Researcher: The target is an archaeal ArnR1-like winged helix-turn-helix domain-containing protein: MNNPGLKTLLSILQQIKQKEPITFYQLSLMRSRAYGLVSRYLKFCLKNQLIEIHSQHKGRGPYPSKKYQLSPKGHQLINIFEEEKQ

The starting antibody Fv, numbered sequentially along each chain, is: VH: EVQLVESGGGLVKPGGSLRLSCAASGFTFSKSSMHWVRQTPEKRLEWVATIKKDGNSKYFPDSVKGRFTISRDNAKNSLYLQMNSLRAEDTAVYYCARFYLAIDDFDLNFKEVWGQGTTVTVSS VL: DIVMTQTPLSLSVTPGQPASISCKSSQRLDLLPILTLLNWYLQKPGQSPQLLIYYASNRFSGVPDRFSGSGSGTDFTLKISRVEAEDVGVYYCMQKQNYRYTFGGGTKVEIK

Here is the predicted structure of the unmutated complex.
Amino acid sequence: MNNPGLKTLLSILQQIKQKEPITFYQLSLMRSRAYGLVSRYLKFCLKNQLIEIHSQHKGRGPYPSKKYQLSPKGHQLINIFEEEKQ
Amino acid sequence: EVQLVESGGGLVKPGGSLRLSCAASGFTFSKSSMHWVRQTPEKRLEWVATIKKDGNSKYFPDSVKGRFTISRDNAKNSLYLQMNSLRAEDTAVYYCARFYLAIDDFDLNFKEVWGQGTTVTVSS
Amino acid sequence: DIVMTQTPLSLSVTPGQPASISCKSSQRLDLLPILTLLNWYLQKPGQSPQLLIYYASNRFSGVPDRFSGSGSGTDFTLKISRVEAEDVGVYYCMQKQNYRYTFGGGTKVEIK
Repeated sequence: MNNPGLKTLLSILQQIKQKEPITFYQLSLMRSRAYGLVSRYLKFCLKNQLIEIHSQHKGRGPYPSKKYQLSPKGHQLINIFEEEKQ
Repeated sequence: EVQLVESGGGLVKPGGSLRLSCAASGFTFSKSSMHWVRQTPEKRLEWVATIKKDGNSKYFPDSVKGRFTISRDNAKNSLYLQMNSLRAEDTAVYYCARFYLAIDDFDLNFKEVWGQGTTVTVSS
Repeated sequence: DIVMTQTPLSLSVTPGQPASISCKSSQRLDLLPILTLLNWYLQKPGQSPQLLIYYASNRFSGVPDRFSGSGSGTDFTLKISRVEAEDVGVYYCMQKQNYRYTFGGGTKVEIK
């Protein structure tokens, strides 16, 4: 994903901030199981250093569970934009 | 119509204090971050304070940190700048402002707004 | 703090001729590839600053299309394709990358 929607990006970053450290699965549940959307946005966020891997744990399933948190750059982006919803 | 109107400027001696007010109308003040920006006699623009909508997150440049305080009263749609320990270099026209922050292409409810400014002169 | 350096300090332009103003930042303004938080303002004589360009290249509502912004990273340019008398004033760039906003020193544009 090269050009994500800014509104959706900010919404996802706020959800990570609220629940960090958070897994892909946990975040997907918060977004009505929109796994494809969440996967694309997490990849974009990692590529652009908006989030970072907090920890990695062997869970159930075929892959280790990564937990994500906001990077300093991710916090900076959120702080620039005012929240219209509380 | 969206407006910001500053007041409280005047002549003050070095070391003195002054409180500026900004009255807002025509927009939802309580949902906006608000800013103070000053313009020196040399026409340089300097940001001097920001307060987020919750009233708790406040930011200042090093030039005024510890001397200036920003506050807001969302019930009165009012923004304030308390300036203490004033120096000659604080002489300026002080603007209150709401900065434009587009998230969507159809963000017609947000305009960038600057007041007309209020003049502060710090002189012996 | 991010230092914003504007050049030139002043321009004297024959009406109908182009003008170009440069703004350079001491740090990159590229939080995202699609979002450069760099604004351009015009302050006409006796008035408050007014927004011309936001996010480096987007014209604000009501701004004539003779104004255009470009650039990325640390180097930004405001162009006026044909300067008119109403374009006289001081132009400023400003970065909004954090809540420690900084302005360029200004560029005075005059006719003649």

Modeller: All structures and binding effects here are predictions, not measurements.

Researcher: How does VL L31F alter the interaction with the target?

Modeller: It is predicted to enhance it, so this variant becomes the parent. In CDR-L1, both residues lie against target helix residues K73, Q76 and L77, with a backbone hydrogen bond to K73. The larger ring may fill that surface better.

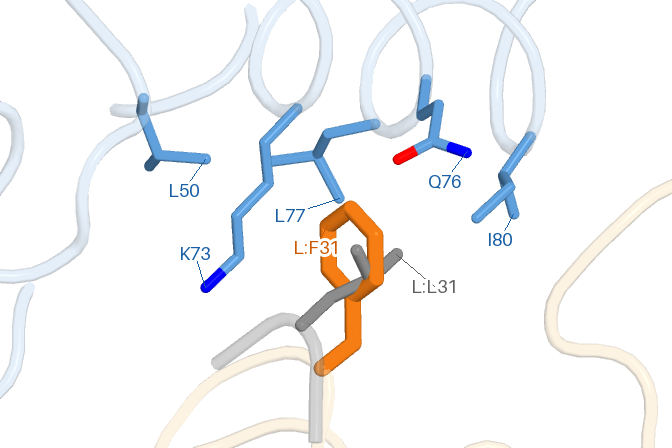
VL L31F, with the old side chain gray, the new one orange, and target residues including K73, Q76 and L77 blue. The close-ups each come from a single predicted structure, whose polar contacts are dashed; a bond that most other predictions lack is treated as absent in the text.

Researcher: If I introduce VH D104E with VL F31Y and Y55H, does binding go down?

Modeller: Yes, predicted binding drops. Yet VH E104 gains a salt bridge to target K7, VL Y31 adds hydrogen bonds to the target backbone at K73 and L77, and VL H55 sits more closely against target F81. The contacts don't explain the loss.

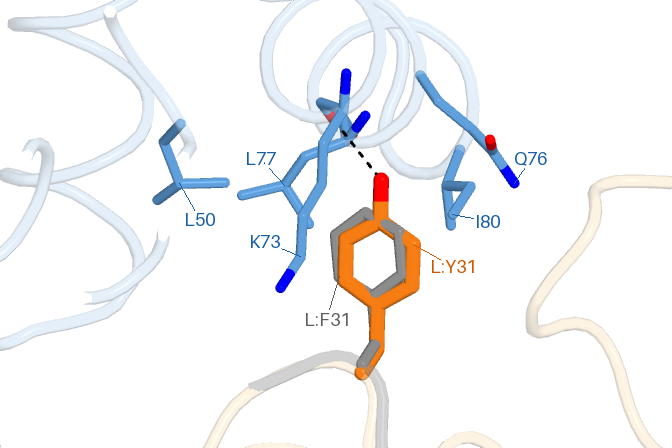
VL F31Y beside target K73, L77 and I80.

Researcher: Say what VH L108T and F110G with VL I34F do to the interaction.

Modeller: They tighten it in the model, and all three carry forward. VL F34 keeps isoleucine's contacts with target N3 and P4 and also reaches the hydrophobic L6 and F44. Neither VH position has a lasting contact before or after, so the ring is the likeliest contributor, though it isn't isolated.

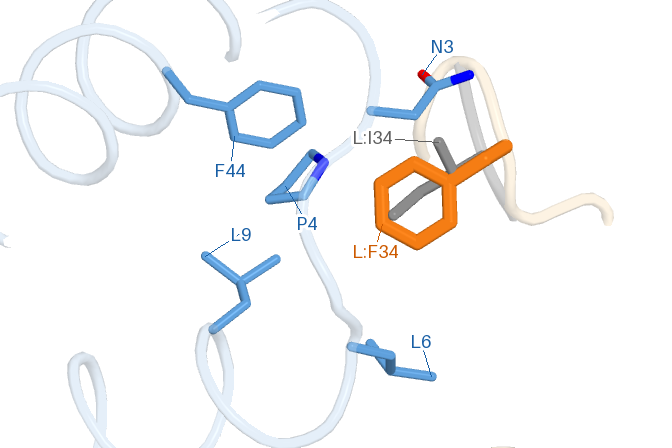
VL I34F among target N3, P4, L6 and F44.

Researcher: How does VH G110S with VL F31L and Y99N change things?

Modeller: The computed interaction is diminished. VL L31 loses the ring's contacts with target Q76 and I80, while VL N99, in CDR-L3, loses tyrosine's hydrogen bond to the target N79 backbone. VH S110 only brushes target K85.

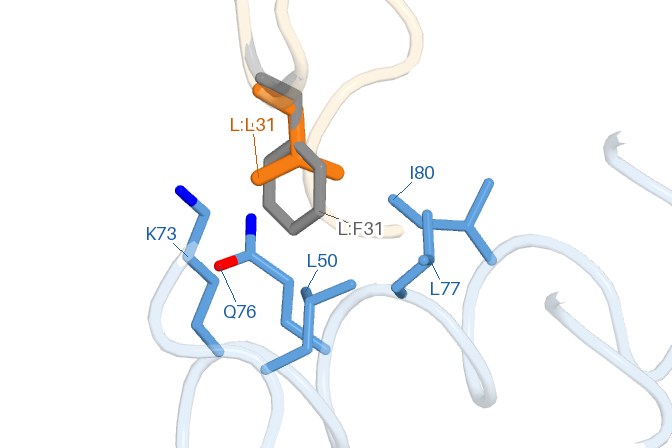
VL F31L beside target Q76, L77 and I80.

Researcher: Does binding fall with VH K53S and F99D?

Modeller: Yes, it is predicted to fall sharply. VH K53 only grazes target E82, serine loses that, and neither residue at VH 99 holds a target contact. That explains little, though replacing an aromatic with a charge might disturb CDR-H3.

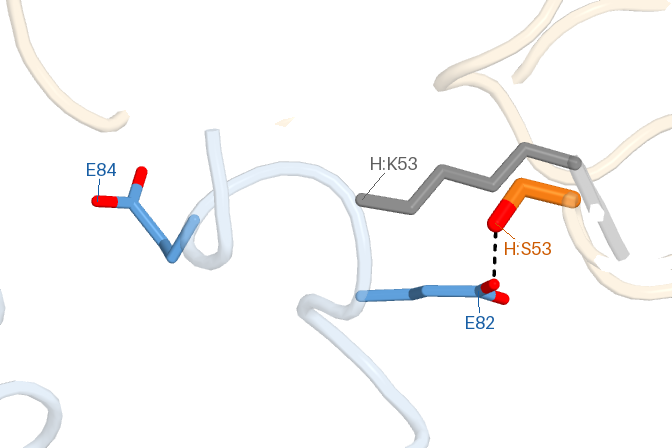
VH K53S near target E82 and E84.

Researcher: What do VH N109H and VL F31L do?

Modeller: They loosen the modelled interaction. VH H109 settles against target Q86, and VH K52 gains a salt bridge to target E82, but VL L31 again gives up target Q76 and I80. That loss plausibly outweighs the gains.

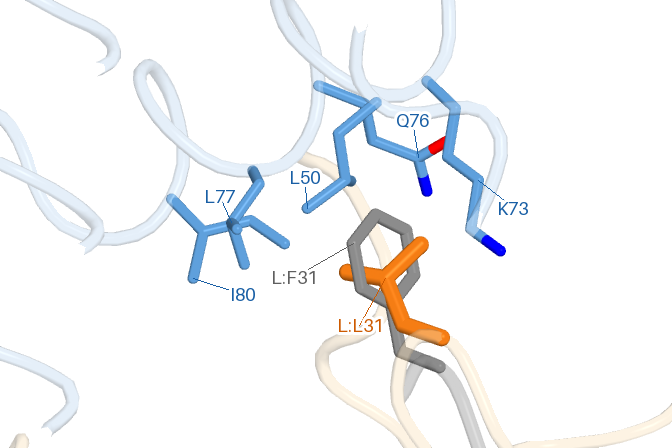
VL F31L with target K73, Q76 and I80.

Researcher: State how VH I103G and G110I with VL F34I alter the interaction.

Modeller: It is greatly diminished in the prediction, and the binder shifts position. Glycine at VH 103 loses isoleucine's contacts with target K7, L10 and F81, and VL I34 no longer reaches target L6 and F44. VH 110 stays unengaged. Two hydrophobic patches suffer together, so neither takes all the blame.

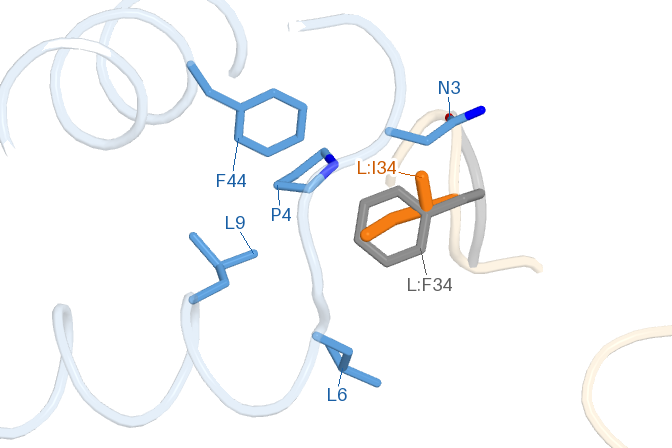
VL F34I near target P4, L6 and F44.

Researcher: If I introduce VH I103R and VL Q97L, does binding go down?

Modeller: No, predicted binding goes up, making this the parent. VH R103 still lies along target K7 and L10, and now hydrogen-bonds to the backbone of F81 and E83. CDR-H1 gains hydrogen bonds to target E83 and Q86, although VL L37 leaves target I80. VL 97 keeps its backbone bond to target Q76.

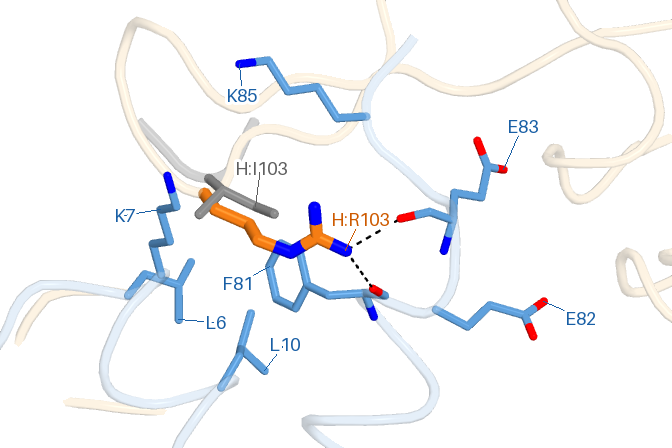
VH I103R among target K7, L10, F81 and E83.

Researcher: Say what VL F31D does.

Modeller: It loosens the predicted interaction severely. Aspartate only skims target N48 and K73, losing the backbone hydrogen bond and the snug fit against K73, Q76 and L77. A short, charged side chain seems ill suited to covering leucine and the carbon-rich stems of its neighbours.

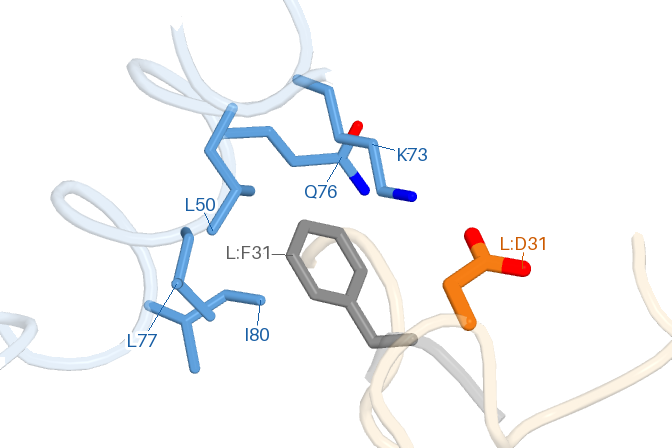
VL F31D facing target K73, Q76 and L77.

Researcher: How do VH S33H and F106M affect the interaction?

Modeller: It is diminished in the model. VH H33 still touches target E82 and E83 but loses serine's backbone bond to E83, and VH M106 loses the backbone bond to target K85. Other CDR-H1 contacts with target E84 and Q86 go too, perhaps because histidine crowds the target's tail.

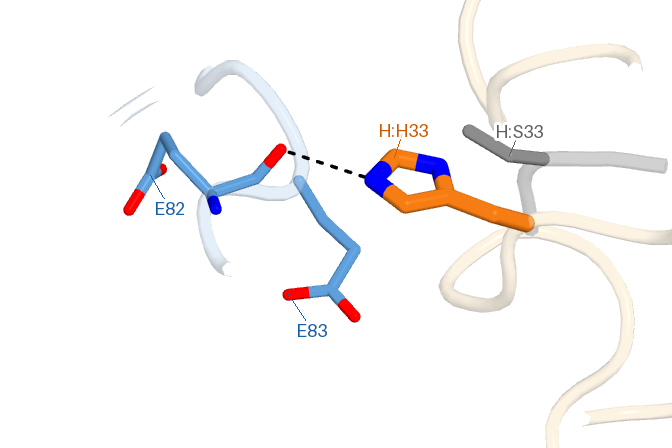
VH S33H beside target E82 and E83.

Researcher: Does binding drop with VH R98K and L101V plus VL F34L?

Modeller: Yes, steeply, by prediction. VL L34 retains only target N3, giving up P4, L6 and F44. VH V101 keeps target F81 but loses E83, and VH 98 is marginal either way. The smaller side chains apparently lack reach.

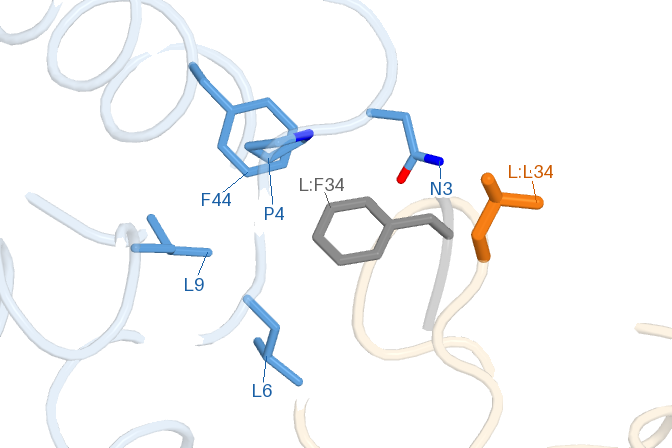
VL F34L near target N3, L6 and F44.

Researcher: What do VH R103I and VL F60L do?

Modeller: Nothing notable; the predicted interaction holds, and the parent stays. Isoleucine trades arginine's hydrogen bonds for nonpolar contact with target F81. VH D104 gains a salt bridge to target K7 and VL L37 regains target I80, while CDR-H1 loses tail contacts. VL 60 is off the interface. Arginine alone therefore may not explain the earlier gain.

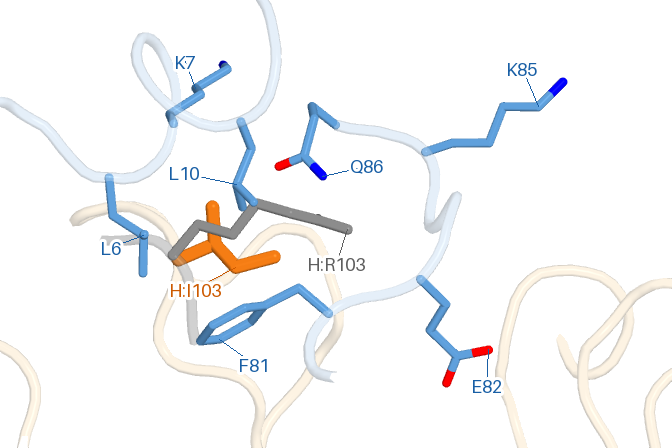
VH R103I among target K7, L10 and F81.

Researcher: State how VL N98Q alters the interaction.

Modeller: It leaves the computed interaction essentially unaltered and isn't kept. Asparagine only grazes target Q76 and glutamine has no stable partner, so little seems to depend on this CDR-L3 side chain.

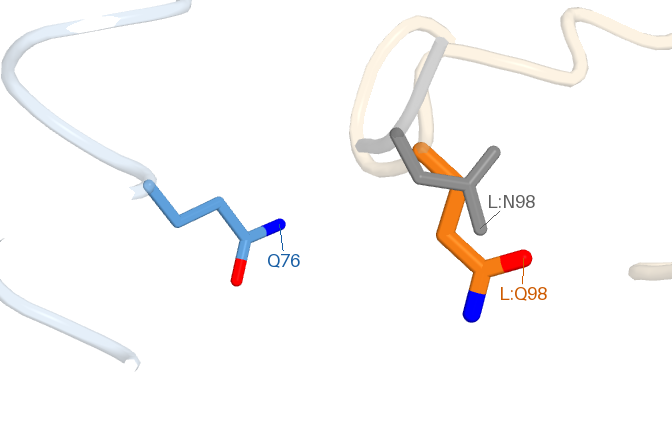
VL N98Q near target Q76.

Researcher: If I introduce VL L32I, L35F and Y55R, does binding go down?

Modeller: Yes, a large drop is predicted. VL I32 keeps target F44 and L50 but loses N48 and L77. VL 35 and 55 both leave target F81 for L6, which the arginine hardly reaches. Together they probably spoil the fit to the hydrophobic helix faces.

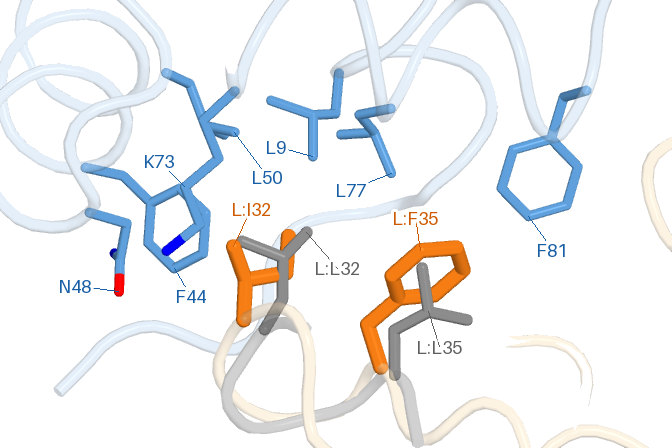
VL L32I and L35F among target F44, N48, L77 and F81.

Researcher: Say what VH D104L does.

Modeller: It loosens the modelled interaction. Aspartate's light contact with target K7 disappears, as do CDR-H1 contacts with target E83 and Q86. A negative charge near that lysine may help, although the earlier glutamate variant suggests it is no guarantee.

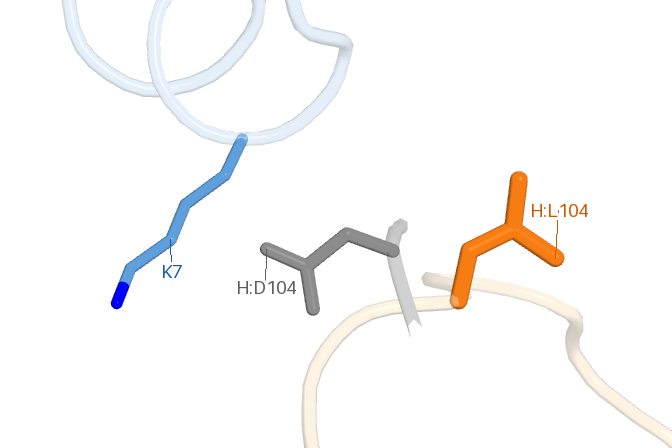
VH D104L near target K7.

Researcher: How do VH K53Y and VL F31V alter the interaction?

Modeller: It is predicted to diminish. VH Y53 rests against target E84 and K85 but forfeits lysine's salt bridge to E84 and hydrogen bond to the E82 backbone. VL V31 falls short of target Q76. Either loss could matter, and new contacts with target L6 and I80 don't compensate.

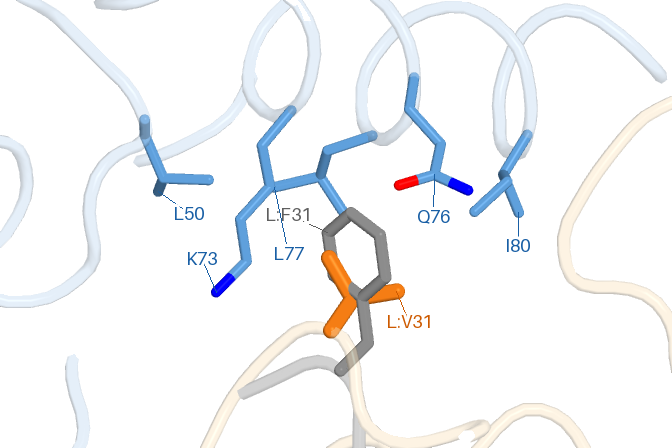
VL F31V beside target K73, Q76 and L77.

Researcher: Does VL F31Q lower binding?

Modeller: Yes, predicted binding falls greatly. Glutamine holds target K73, backbone bond included, but loses Q76 and L77, and CDR-H1 loses hydrogen bonds to the tail. The backbone bond seems insufficient without hydrophobic coverage.

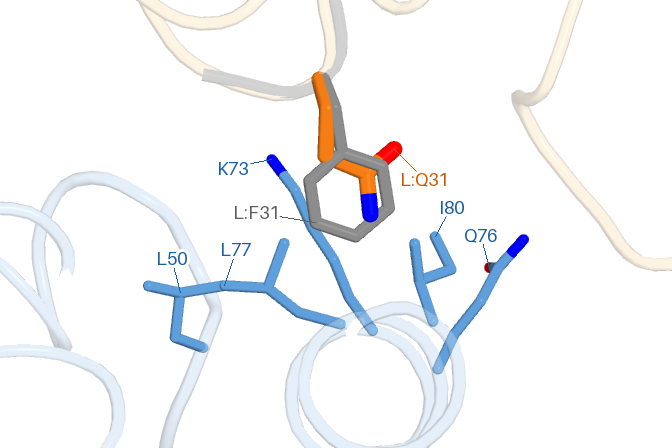
VL F31Q facing target K73, Q76 and L77.

Researcher: What do VH R103Q and D107Y with VL Y55K do?

Modeller: They greatly loosen the computed interaction. VH Q103 keeps only target L10, VH Y107 leaves target K7, and VL K55 loses tyrosine's contact with target F81. CDR-H3 also loses backbone bonds to target K85 and Q86. The individual effects can't be separated.

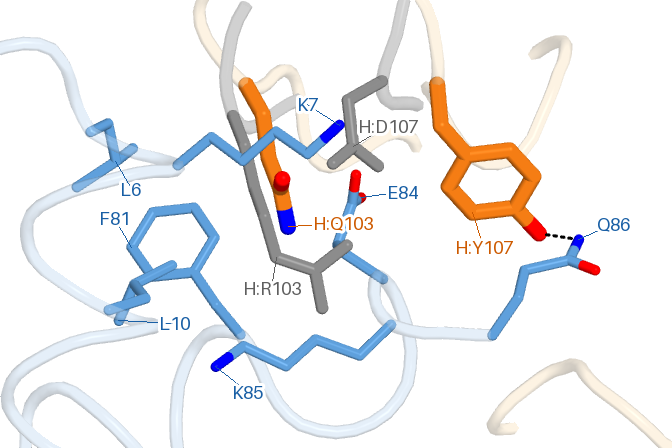
VH R103Q and D107Y among target K7, L10, K85 and Q86.

Researcher: Which design comes out best overall?

Modeller: The one carrying VH I103R, L108T and F110G with VL L31F, I34F and Q97L. It is predicted to bind far better than the start, with moderate confidence in its interface: VH: EVQLVESGGGLVKPGGSLRLSCAASGFTFSKSSMHWVRQTPEKRLEWVATIKKDGNSKYFPDSVKGRFTISRDNAKNSLYLQMNSLRAEDTAVYYCARFYLARDDFDTNGKEVWGQGTTVTVSS VL: DIVMTQTPLSLSVTPGQPASISCKSSQRLDFLPFLTLLNWYLQKPGQSPQLLIYYASNRFSGVPDRFSGSGSGTDFTLKISRVEAEDVGVYYCMQKLNYRYTFGGGTKVEIK

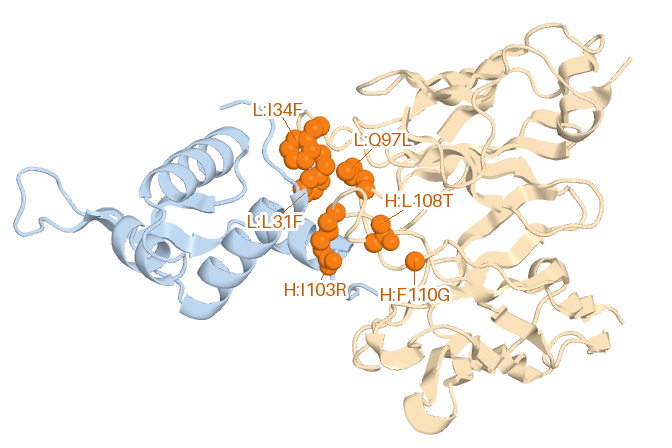
The final complex, with the target pale blue, the binder pale orange and side chains that differ from the start as orange spheres.

Researcher: What does this target want from a binder?

Modeller: The predictions favor hydrophobic coverage of its helices. The clearest case is phenylalanine at VL 31, against target K73, Q76 and L77. Combined mutations also support VL F34 reaching target L6 and F44, VL L32 against target F44 and L77, and VL L35, VL Y55 and VH L101 around target F81. VH 103 needs enough bulk to cover target K7 and L10, and either arginine or isoleucine serves.

Along the target's tail, E82 to Q86, they favor polar partners, such as a small serine at VH 33 and lysine at VH 53. They disfavor aspartate or glutamine at VL 31 and leucine replacing VH D104. Less certainly, they argue against smaller side chains at VL 34, glycine or glutamine at VH 103, and charged replacements for VL Y55 or VH F99.